# Redesigning a minibinder for SarZ, step by step

The surface this binder covers on SarZ, an HTH-type transcriptional regulator from Bacillota, is mostly helical. Tyrosines, histidines and a leucine lie alongside several positively charged side chains. The 92-residue minibinder meets them mainly through its third helix, with help from its second and fourth.

Target sequence: MENREVLEKKSESISNYIRECSGIIHEKGHSIAEEYGLTYDQYHILLYLRHQTNPPSINTISEKFNRAQNTISEKISRLEEKNLVEKIDDKLDRRITRVIITEKGNQLIKTIRKERNVRIVYNALETMNEKEIDSLLSNLNKLYDNLKEGD

Starting binder: GKIRKRYEELKELIKEYGKEADSDSDAFFFEEILDYIEKREKANPDDKEAFRKVLFFLFDMVDDAIDEITDKKGKEVIKKIRDIVLEFIAVV

In silico complex, binder last:
């Protein structure tokens, strides 16, 4: 009873720290996107475009991001200048501009994510001694293996 | 309201994703982020920008998971999760 209650409290704490650490890594990772010339909104616009079955219009992007169309249009033009997206005219209504992410844009997202995970975690680990780092890695591996085995 | 309905839809889709993709570790993580989103909304209903940042965090994690999934059914479910997160973002 009490051992179960203690484990439940530790489980909650560990779950919270996993979430909080991941959130901090994501938030600090925007400095890495800025090194590549991407604003917060531009980074997430690229994410949105990555897996669209049909190229979305600027109006659709404006609605999904709850931003004015002229703001989105300016951000798309900046991304196009960097060859991260392409604008195409809708074949049925040439007043409609549709947006496609390029392969360069896709690769940039993957690069930013990889550098985010490596650089930010590395910096945090520098404040810990070797014994602490080894213990953390071993215990995280064990937790990962247990979660992967499933229930 | 709209946020509660979206939260319940996401919970059900995350359970489905865990089963269809055999990805219980990802499902666990997404459920924790959803719990965090709900707590942040309730605690600071006037801080919409902080709430949007957490939604974009979930969006980023879900999009990254799409790249890693080879199973067609799991990929379809995770794309539904992504779309609902975007509907959250659109109303905040």
């Amino acid at each position: 009873m009490e051992n179960r209650e203690v484990l439940e409290k530790k489980s909650e704490s560990i779950s919270n720290y996993i979430r909080e650490c991941s959130g901090i890594i994501h938030e600090k990772g925007h400095s890495i996107a800025e090194e590549y010339g991407l604003t917060y909104d531009q980074y997430h616009i690229l994410l949105y475009l990555r897996h669209q079955t049909n190229p979305p219009s600027i109006n659709t992007i404006s609605e999904k991001f709850n931003r004015a169309q002229n703001t989105i249009s300016e951000k798309i033009s900046r991304l196009e200048e960097k060859n991260l997206v392409e604008k195409i005219d809708d074949k049925l209504d040439r007043r409609i501009t549709r947006v496609i992410i390029t392969e360069k844009g896709n690769q940039l997202i993957k690069t930013i994510r990889k550098e985010r995970n490596v650089r930010i975690v590395y910096n945090a680990l520098e404040t810990m001694n070797e014994k602490e780092i080894d213990s953390l890695l071993s215990n995280l591996n064990k937790l990962y293996d247990n979660l992967k085995e499933g229930d | 309201g709209k946020i509660r309905k979206r939260y319940e839809e996401l919970k059900e889709l995350i359970k489905e994703y865990g089963k269809e993709a055999d990805s219980d570790s990802d499902a666990f993580f997404f459920e924790e982020i959803l719990d965090y989103i709900e707590k942040r909304e309730k605690a600071n209903p006037d801080d919409k920008e902080a709430f949007r940042k957490v939604l974009f965090f979930l969006f980023d994690m879900v999009d990254d998971a799409i790249d890693e999934i080879t199973d067609k059914k799991g990929k379809e479910v995770i794309k539904k999760i992504r779309d609902i997160v975007l509907e959250f973002i659109a109303v905040v």

All structures and binding outcomes here are computed predictions, so experiments could tell a different story. Each step makes replacements in the binder and is compared with the running best, initially the starting design.

## Step 1: Y36W and D60Y

Binder Tyr36 has no steady contact, while Asp60 hydrogen-bonds to target His26 and Tyr43 and forms salt bridges with Arg113 and Arg116. What would you anticipate from Y36W with D60Y?

A predicted decline. The binder shifts, with Trp36 against target Arg19 and Tyr60 hydrogen-bonding to target His44. Losing the aspartate's salt bridges may contribute, though neither replacement is tested alone.

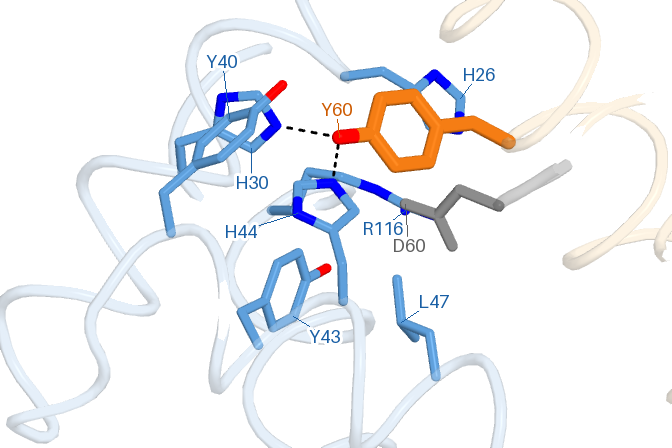
D60Y near target His26, Tyr43, His44 and Arg116, with the old side chain gray, the new one orange and target residues blue. Here and below, any dashes link polar atoms that lie close in one sampled model; the text counts only contacts that most of the models share.

## Step 2: E32K and K53I

Binder Glu32 rests against target Arg19, and Lys53 grazes target Tyr40. What is the expected outcome of E32K with K53I?

Much weaker binding is predicted. No reliable bound arrangement emerges. A lysine beside that arginine could be repelled, but K53I may share the blame.

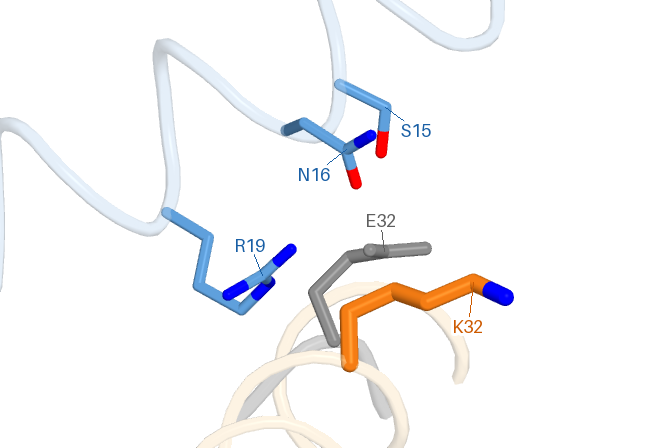
E32K beside target Ser15, Asn16 and Arg19.

## Step 3: D24T, F59I, D67N and A90N

Binder Asp24 brushes the target's C-terminus, and Phe59 lies against target His44, Leu47 and Tyr48. Asp67 pairs with target Arg50 and Arg113, while Ala90 touches target Lys64. True or false: these four replacements would boost predicted affinity.

False; predicted affinity falls sharply, and the binder's placement becomes uncertain. Giving up both an aromatic ring and a paired charge is a plausible cause.

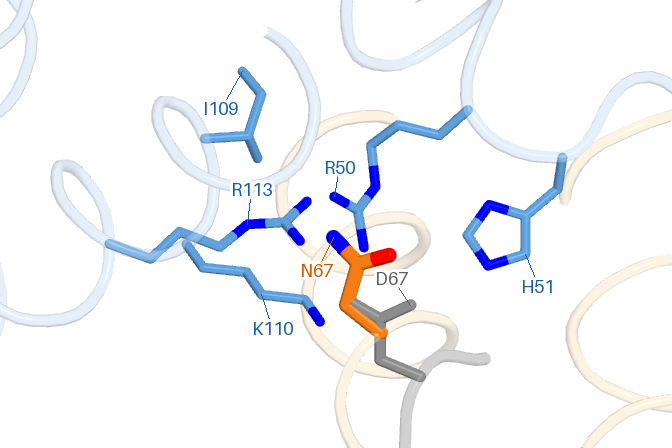
D67N laid onto the earlier pose, near target Arg50, His51 and Arg113.

## Step 4: I33V, F57W, F59I and L86I

Binder Ile33 has no lasting contact. Phe57 meets target Gly23 and His26, Phe59 covers target His44, Leu47 and Tyr48, and Leu86 also reaches that tyrosine. If you made all four replacements, what would happen?

A large predicted decline, with no dependable complex. All four side chains stay hydrophobic, which suggests that shape matters as well as greasiness.

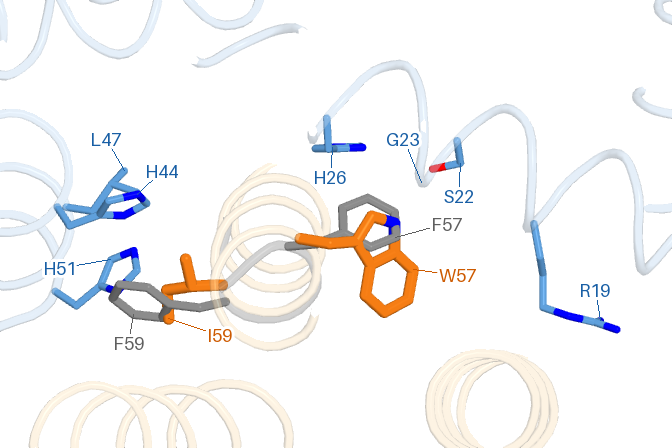
F57W and F59I among target Gly23, His26, His44 and Leu47.

## Step 5: K53E

Binder Lys53, in helix 3, only skims target Tyr40. What should reversing its charge do?

It is predicted to diminish binding. Glu53 skims the same tyrosine, and binder Arg82 gains a contact with target His51. These contacts do not explain the decline.

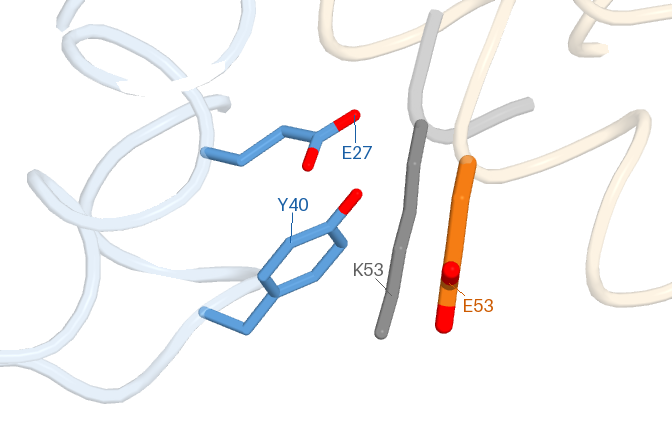
K53E near target Glu27 and Tyr40.

## Step 6: K53P

The running best still has Lys53 lightly touching target Tyr40. True or false: K53P would raise predicted affinity.

False; computed affinity drops steeply, and the binder finds no convincing position. Proline lacks the backbone hydrogen that helices use for bonding, so it may distort the main binding helix.

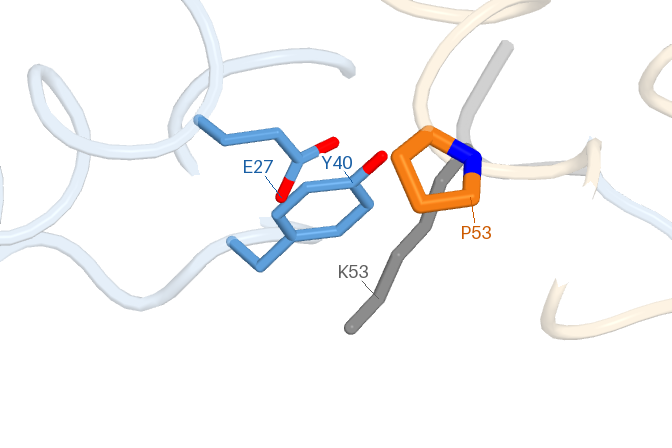
K53P laid onto the earlier pose, beside target Glu27 and Tyr40.

## Step 7: E32V, Y36F, R52E and D60S

Binder Glu32 touches target Arg19, Tyr36 has no regular partner, and Arg52 hydrogen-bonds to the backbone of target Phe65. Asp60 engages target His26, Tyr43, Arg113 and Arg116. What would you anticipate from replacing all four?

A severe predicted decline. The complex cannot be placed reliably. Serine's short, neutral side chain probably cannot sustain the aspartate's network, although the other replacements could also hurt.

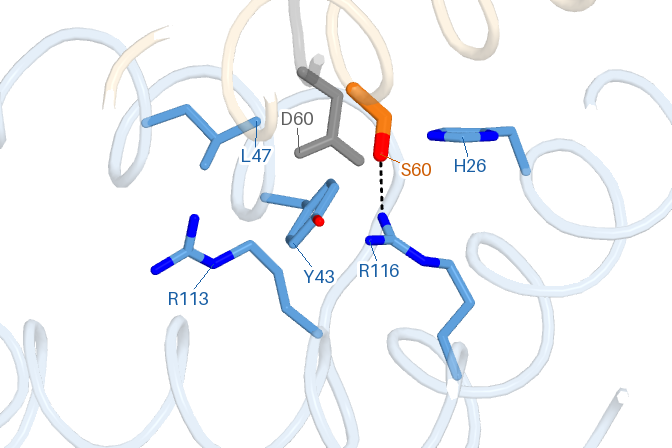
D60S among target His26, Tyr43, Leu47, Arg113 and Arg116.

## Step 8: S25L and D60E

Binder Ser25, in helix 2, makes no steady contact, while Asp60 holds its network around target His26 and Arg113. What is the expected outcome of S25L with D60E?

Improved binding is predicted, and both replacements carry forward. Leu25 grazes target Leu147. Glu60 trades the arginine salt bridges for hydrogen bonds to target His30 and His44, while binder Asp64 gains one to target His26. Glutamate's extra reach may suit these histidines, though its effect is not isolated.

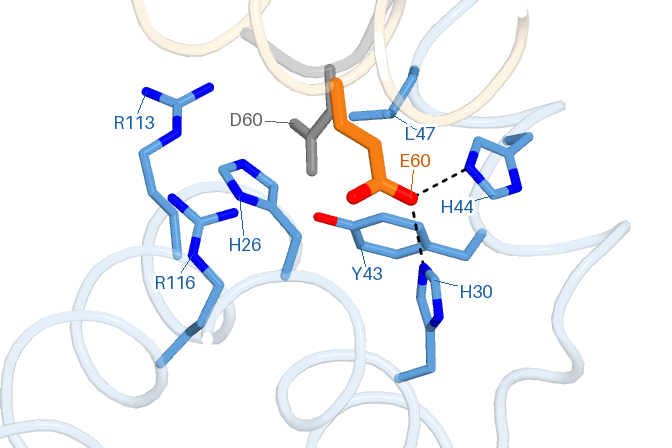
D60E among target His26, His30, Tyr43 and His44.

## Step 9: D63L

Binder Asp63 forms salt bridges with target Arg50 and Arg113 and a hydrogen bond with target His51. True or false: D63L is expected to strengthen binding.

False; modelled affinity goes down. Leu63 settles against target Leu47 and His51, and binder Glu60 loses hold of target His30. The new packing apparently cannot repay the lost polar contacts.

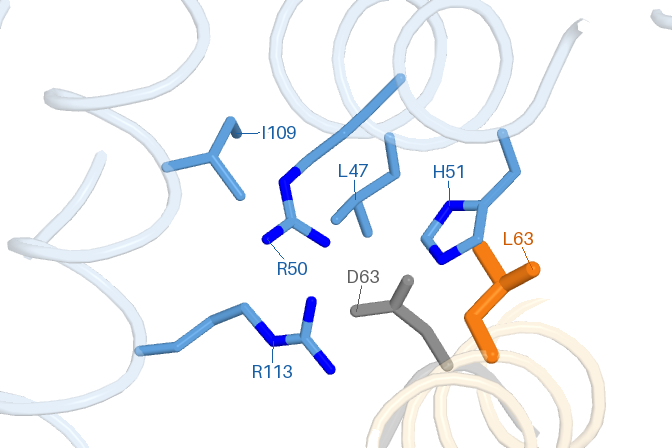
D63L near target Leu47, Arg50, His51 and Arg113.

## Step 10: D24S

Binder Asp24, in helix 2, just reaches target Gly150. If you tried D24S, what would you expect?

Essentially no predicted change, so the running best stays. Ser24 touches target Leu147 and hydrogen-bonds to target Gly150 and Asp151. Chain ends are often mobile, which may make such bonds worth little.

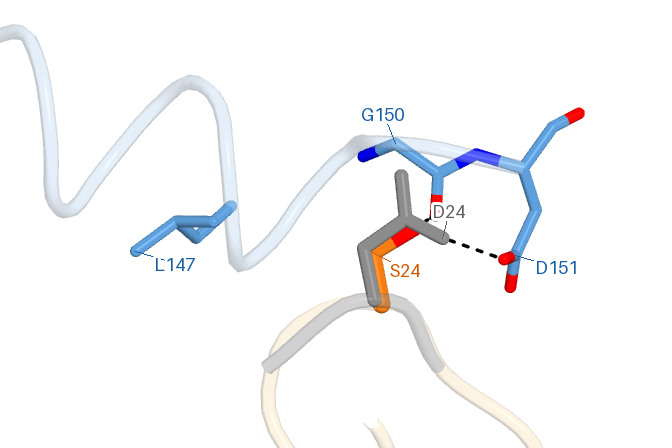
D24S beside target Leu147, Gly150 and Asp151.

## Step 11: D35E and F59W

Binder Asp35 leans on target Arg19, and Phe59 now sits against target Leu47, Tyr48 and His51. What is the likely effect of enlarging both?

The predicted result is far weaker binding, with no trustworthy pose. Tryptophan may be too bulky for the phenylalanine's place, but D35E cannot be cleared.

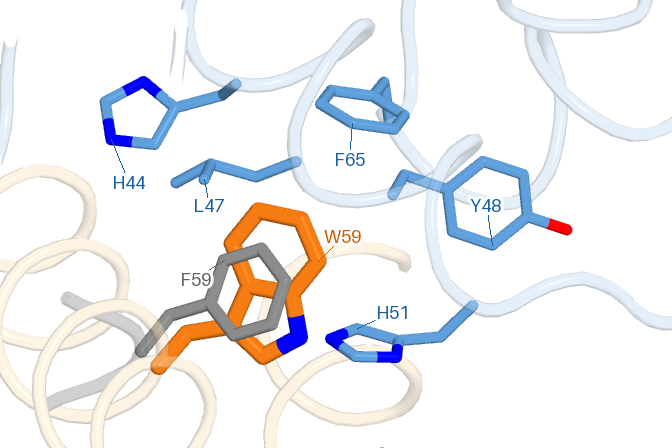
F59W among target His44, Leu47, Tyr48 and His51.

## Step 12: E60L

Binder Glu60 hydrogen-bonds to target His30 and His44 and touches target His26 and Tyr43. True or false: E60L would boost computed affinity.

False; predicted affinity plunges, leaving no well-defined complex. Leucine's side chain cannot hydrogen-bond, so this lone replacement suggests that the histidine cluster needs a suitable polar partner.

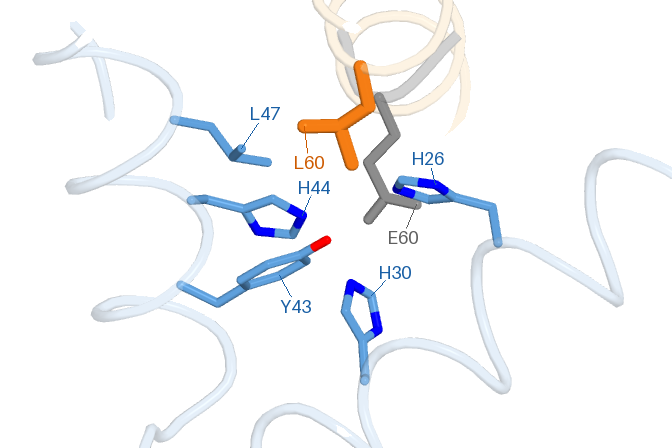
E60L facing target His26, His30, Tyr43 and His44.

## Step 13: A90S

Binder Ala90, in helix 4, rests on target Lys64, and their backbones share a hydrogen bond. What would you anticipate from A90S?

A predicted improvement, which joins the running best. Ser90 keeps the same contacts, while distant binder Asp24 gains a backbone hydrogen bond to target Asp151. The contacts offer no clear reason for the gain.

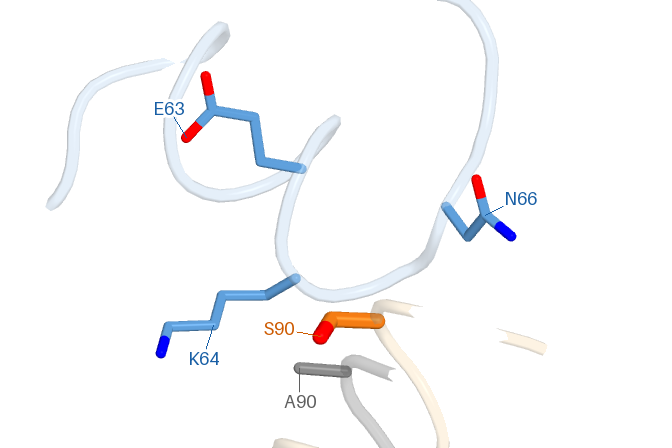
A90S beside target Glu63, Lys64 and Asn66.

## Step 14: D24S, D63S, D64E and R82F

Binder Asp24 bonds to the similarly charged target Asp151, and Asp63 engages target Arg50, His51 and Arg113. Binder Asp64 contacts target His26, Arg113 and Arg116, while Arg82 brushes target His51. What is the expected outcome of these four replacements?

Modelled binding improves, and all four are kept. Ser63 hydrogen-bonds to target His51 and Arg113, Glu64 retains the salt bridge to target Arg116, and Phe82 lies against target His51. Ser24 only grazes target Leu147 and Lys148. Added packing and less charge repulsion may help, though D24S alone was neutral earlier.

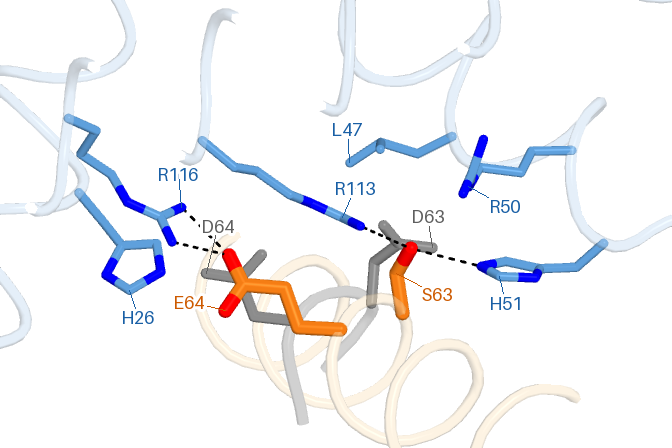
D63S and D64E near target Arg50, His51, Arg113 and Arg116.

## Step 15: L13K and F56L

Binder Leu13, in helix 1, has no steady target contact, while Phe56 nestles against target Tyr40, His44 and Phe65. True or false: L13K with F56L would increase predicted affinity.

False; expected affinity is far lower, and no clear binding mode remains. Leucine may fit the aromatic patch poorly, or lysine may unsettle the binder's own fold.

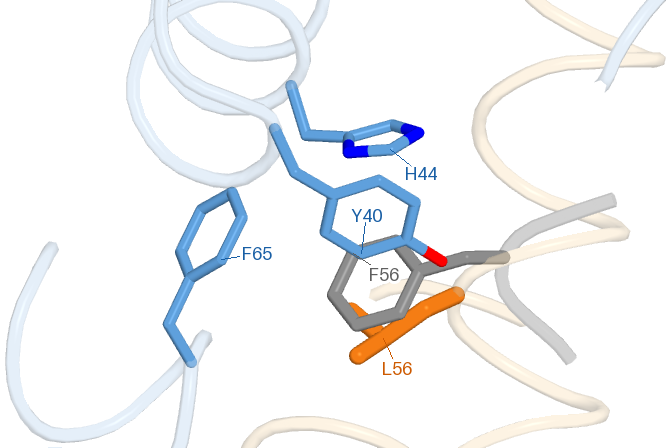
F56L laid onto the earlier pose, among target Tyr40, His44 and Phe65.

## Step 16: R52H and K53V

Binder Arg52 hydrogen-bonds to the backbone of target Phe65, despite sitting near the positive target Arg67. Lys53 skims target Tyr40. What would you anticipate from R52H with K53V?

A predicted decline. Neither new residue holds a steady contact, binder Phe56 loses target Phe65, and the contacts of helix 4 rearrange. The arginine's hydrogen bond may have been steadying this edge of the interface.

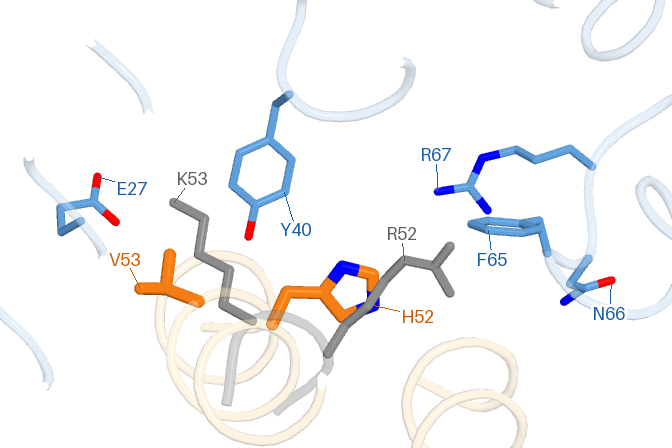
R52H and K53V near target Tyr40, Phe65 and Arg67.

## Step 17: S24A and F57Y

Binder Ser24 lightly touches target Leu147 and Lys148, and Phe57 covers target Ser22, Gly23 and His26. What is the expected outcome of S24A with F57Y?

Predicted binding is greatly diminished. Ala24 has no steady partner, Tyr57 loses target Ser22, and binder Leu25 and Phe29 let go of target Tyr144 and Ile18. The added hydroxyl may fit badly against the target helix, though S24A could contribute.

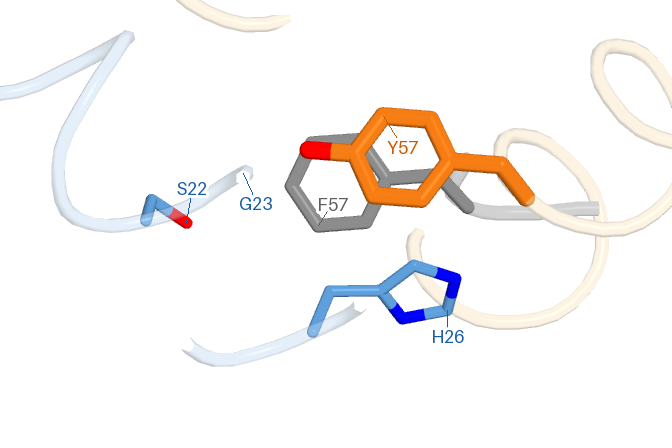
F57Y against target Ser22, Gly23 and His26.

## Step 18: D22I and E60N

Binder Asp22, in a loop, grazes target Lys148, while Glu60 bonds to target His30 and His44. True or false: D22I with E60N would boost modelled affinity.

False; predicted affinity falls a long way, and the pose becomes unreliable. Asparagine is polar but may lack the charge or reach needed here. The loop replacement could matter too.

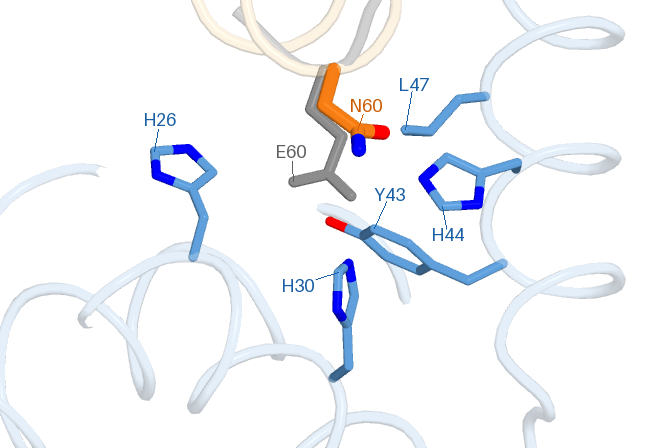
E60N laid onto the earlier pose, among target His26, His30 and His44.

## The resulting design

The best design overall comes from step 14 and carries D24S, S25L, D60E, D63S, D64E, R82F and A90S. It is predicted to bind far better than the start, with a confidently modelled interface.

Final binder: GKIRKRYEELKELIKEYGKEADSSLDAFFFEEILDYIEKREKANPDDKEAFRKVLFFLFEMVSEAIDEITDKKGKEVIKKIFDIVLEFISVV

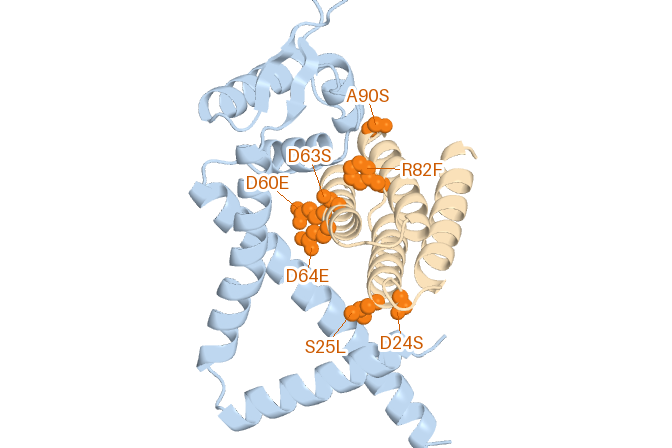
The final complex, with the target pale blue, the binder pale orange and side chains that differ from the start as orange spheres.

## What SarZ wants from a binder

The predictions favor three phenylalanines on binder helix 3: Phe56 against target Tyr40, His44 and Phe65, Phe57 over target Ser22, Gly23 and His26, and Phe59 against target His44, Leu47 and Tyr48. Every variant that alters one fares much worse, though always alongside other replacements.

They also favor an acidic residue at binder position 60, where glutamate reaches target His30 and His44, and a small hydrogen-bonding residue at 63. Acids at binder positions 64 and 67 complement target Arg116, Arg50 and Arg113. Around the edges, the favored design keeps Arg52 and Lys53, sets Phe82 against target His51 and Leu86 against target Tyr48, and has serine at 90.

The clearest things to avoid, each predicted to hurt on its own, are leucine at binder position 60 or 63 and proline or glutamate at 53. Extra hydrogen bonds from Ser24 to the target's C-terminus bring no computed gain.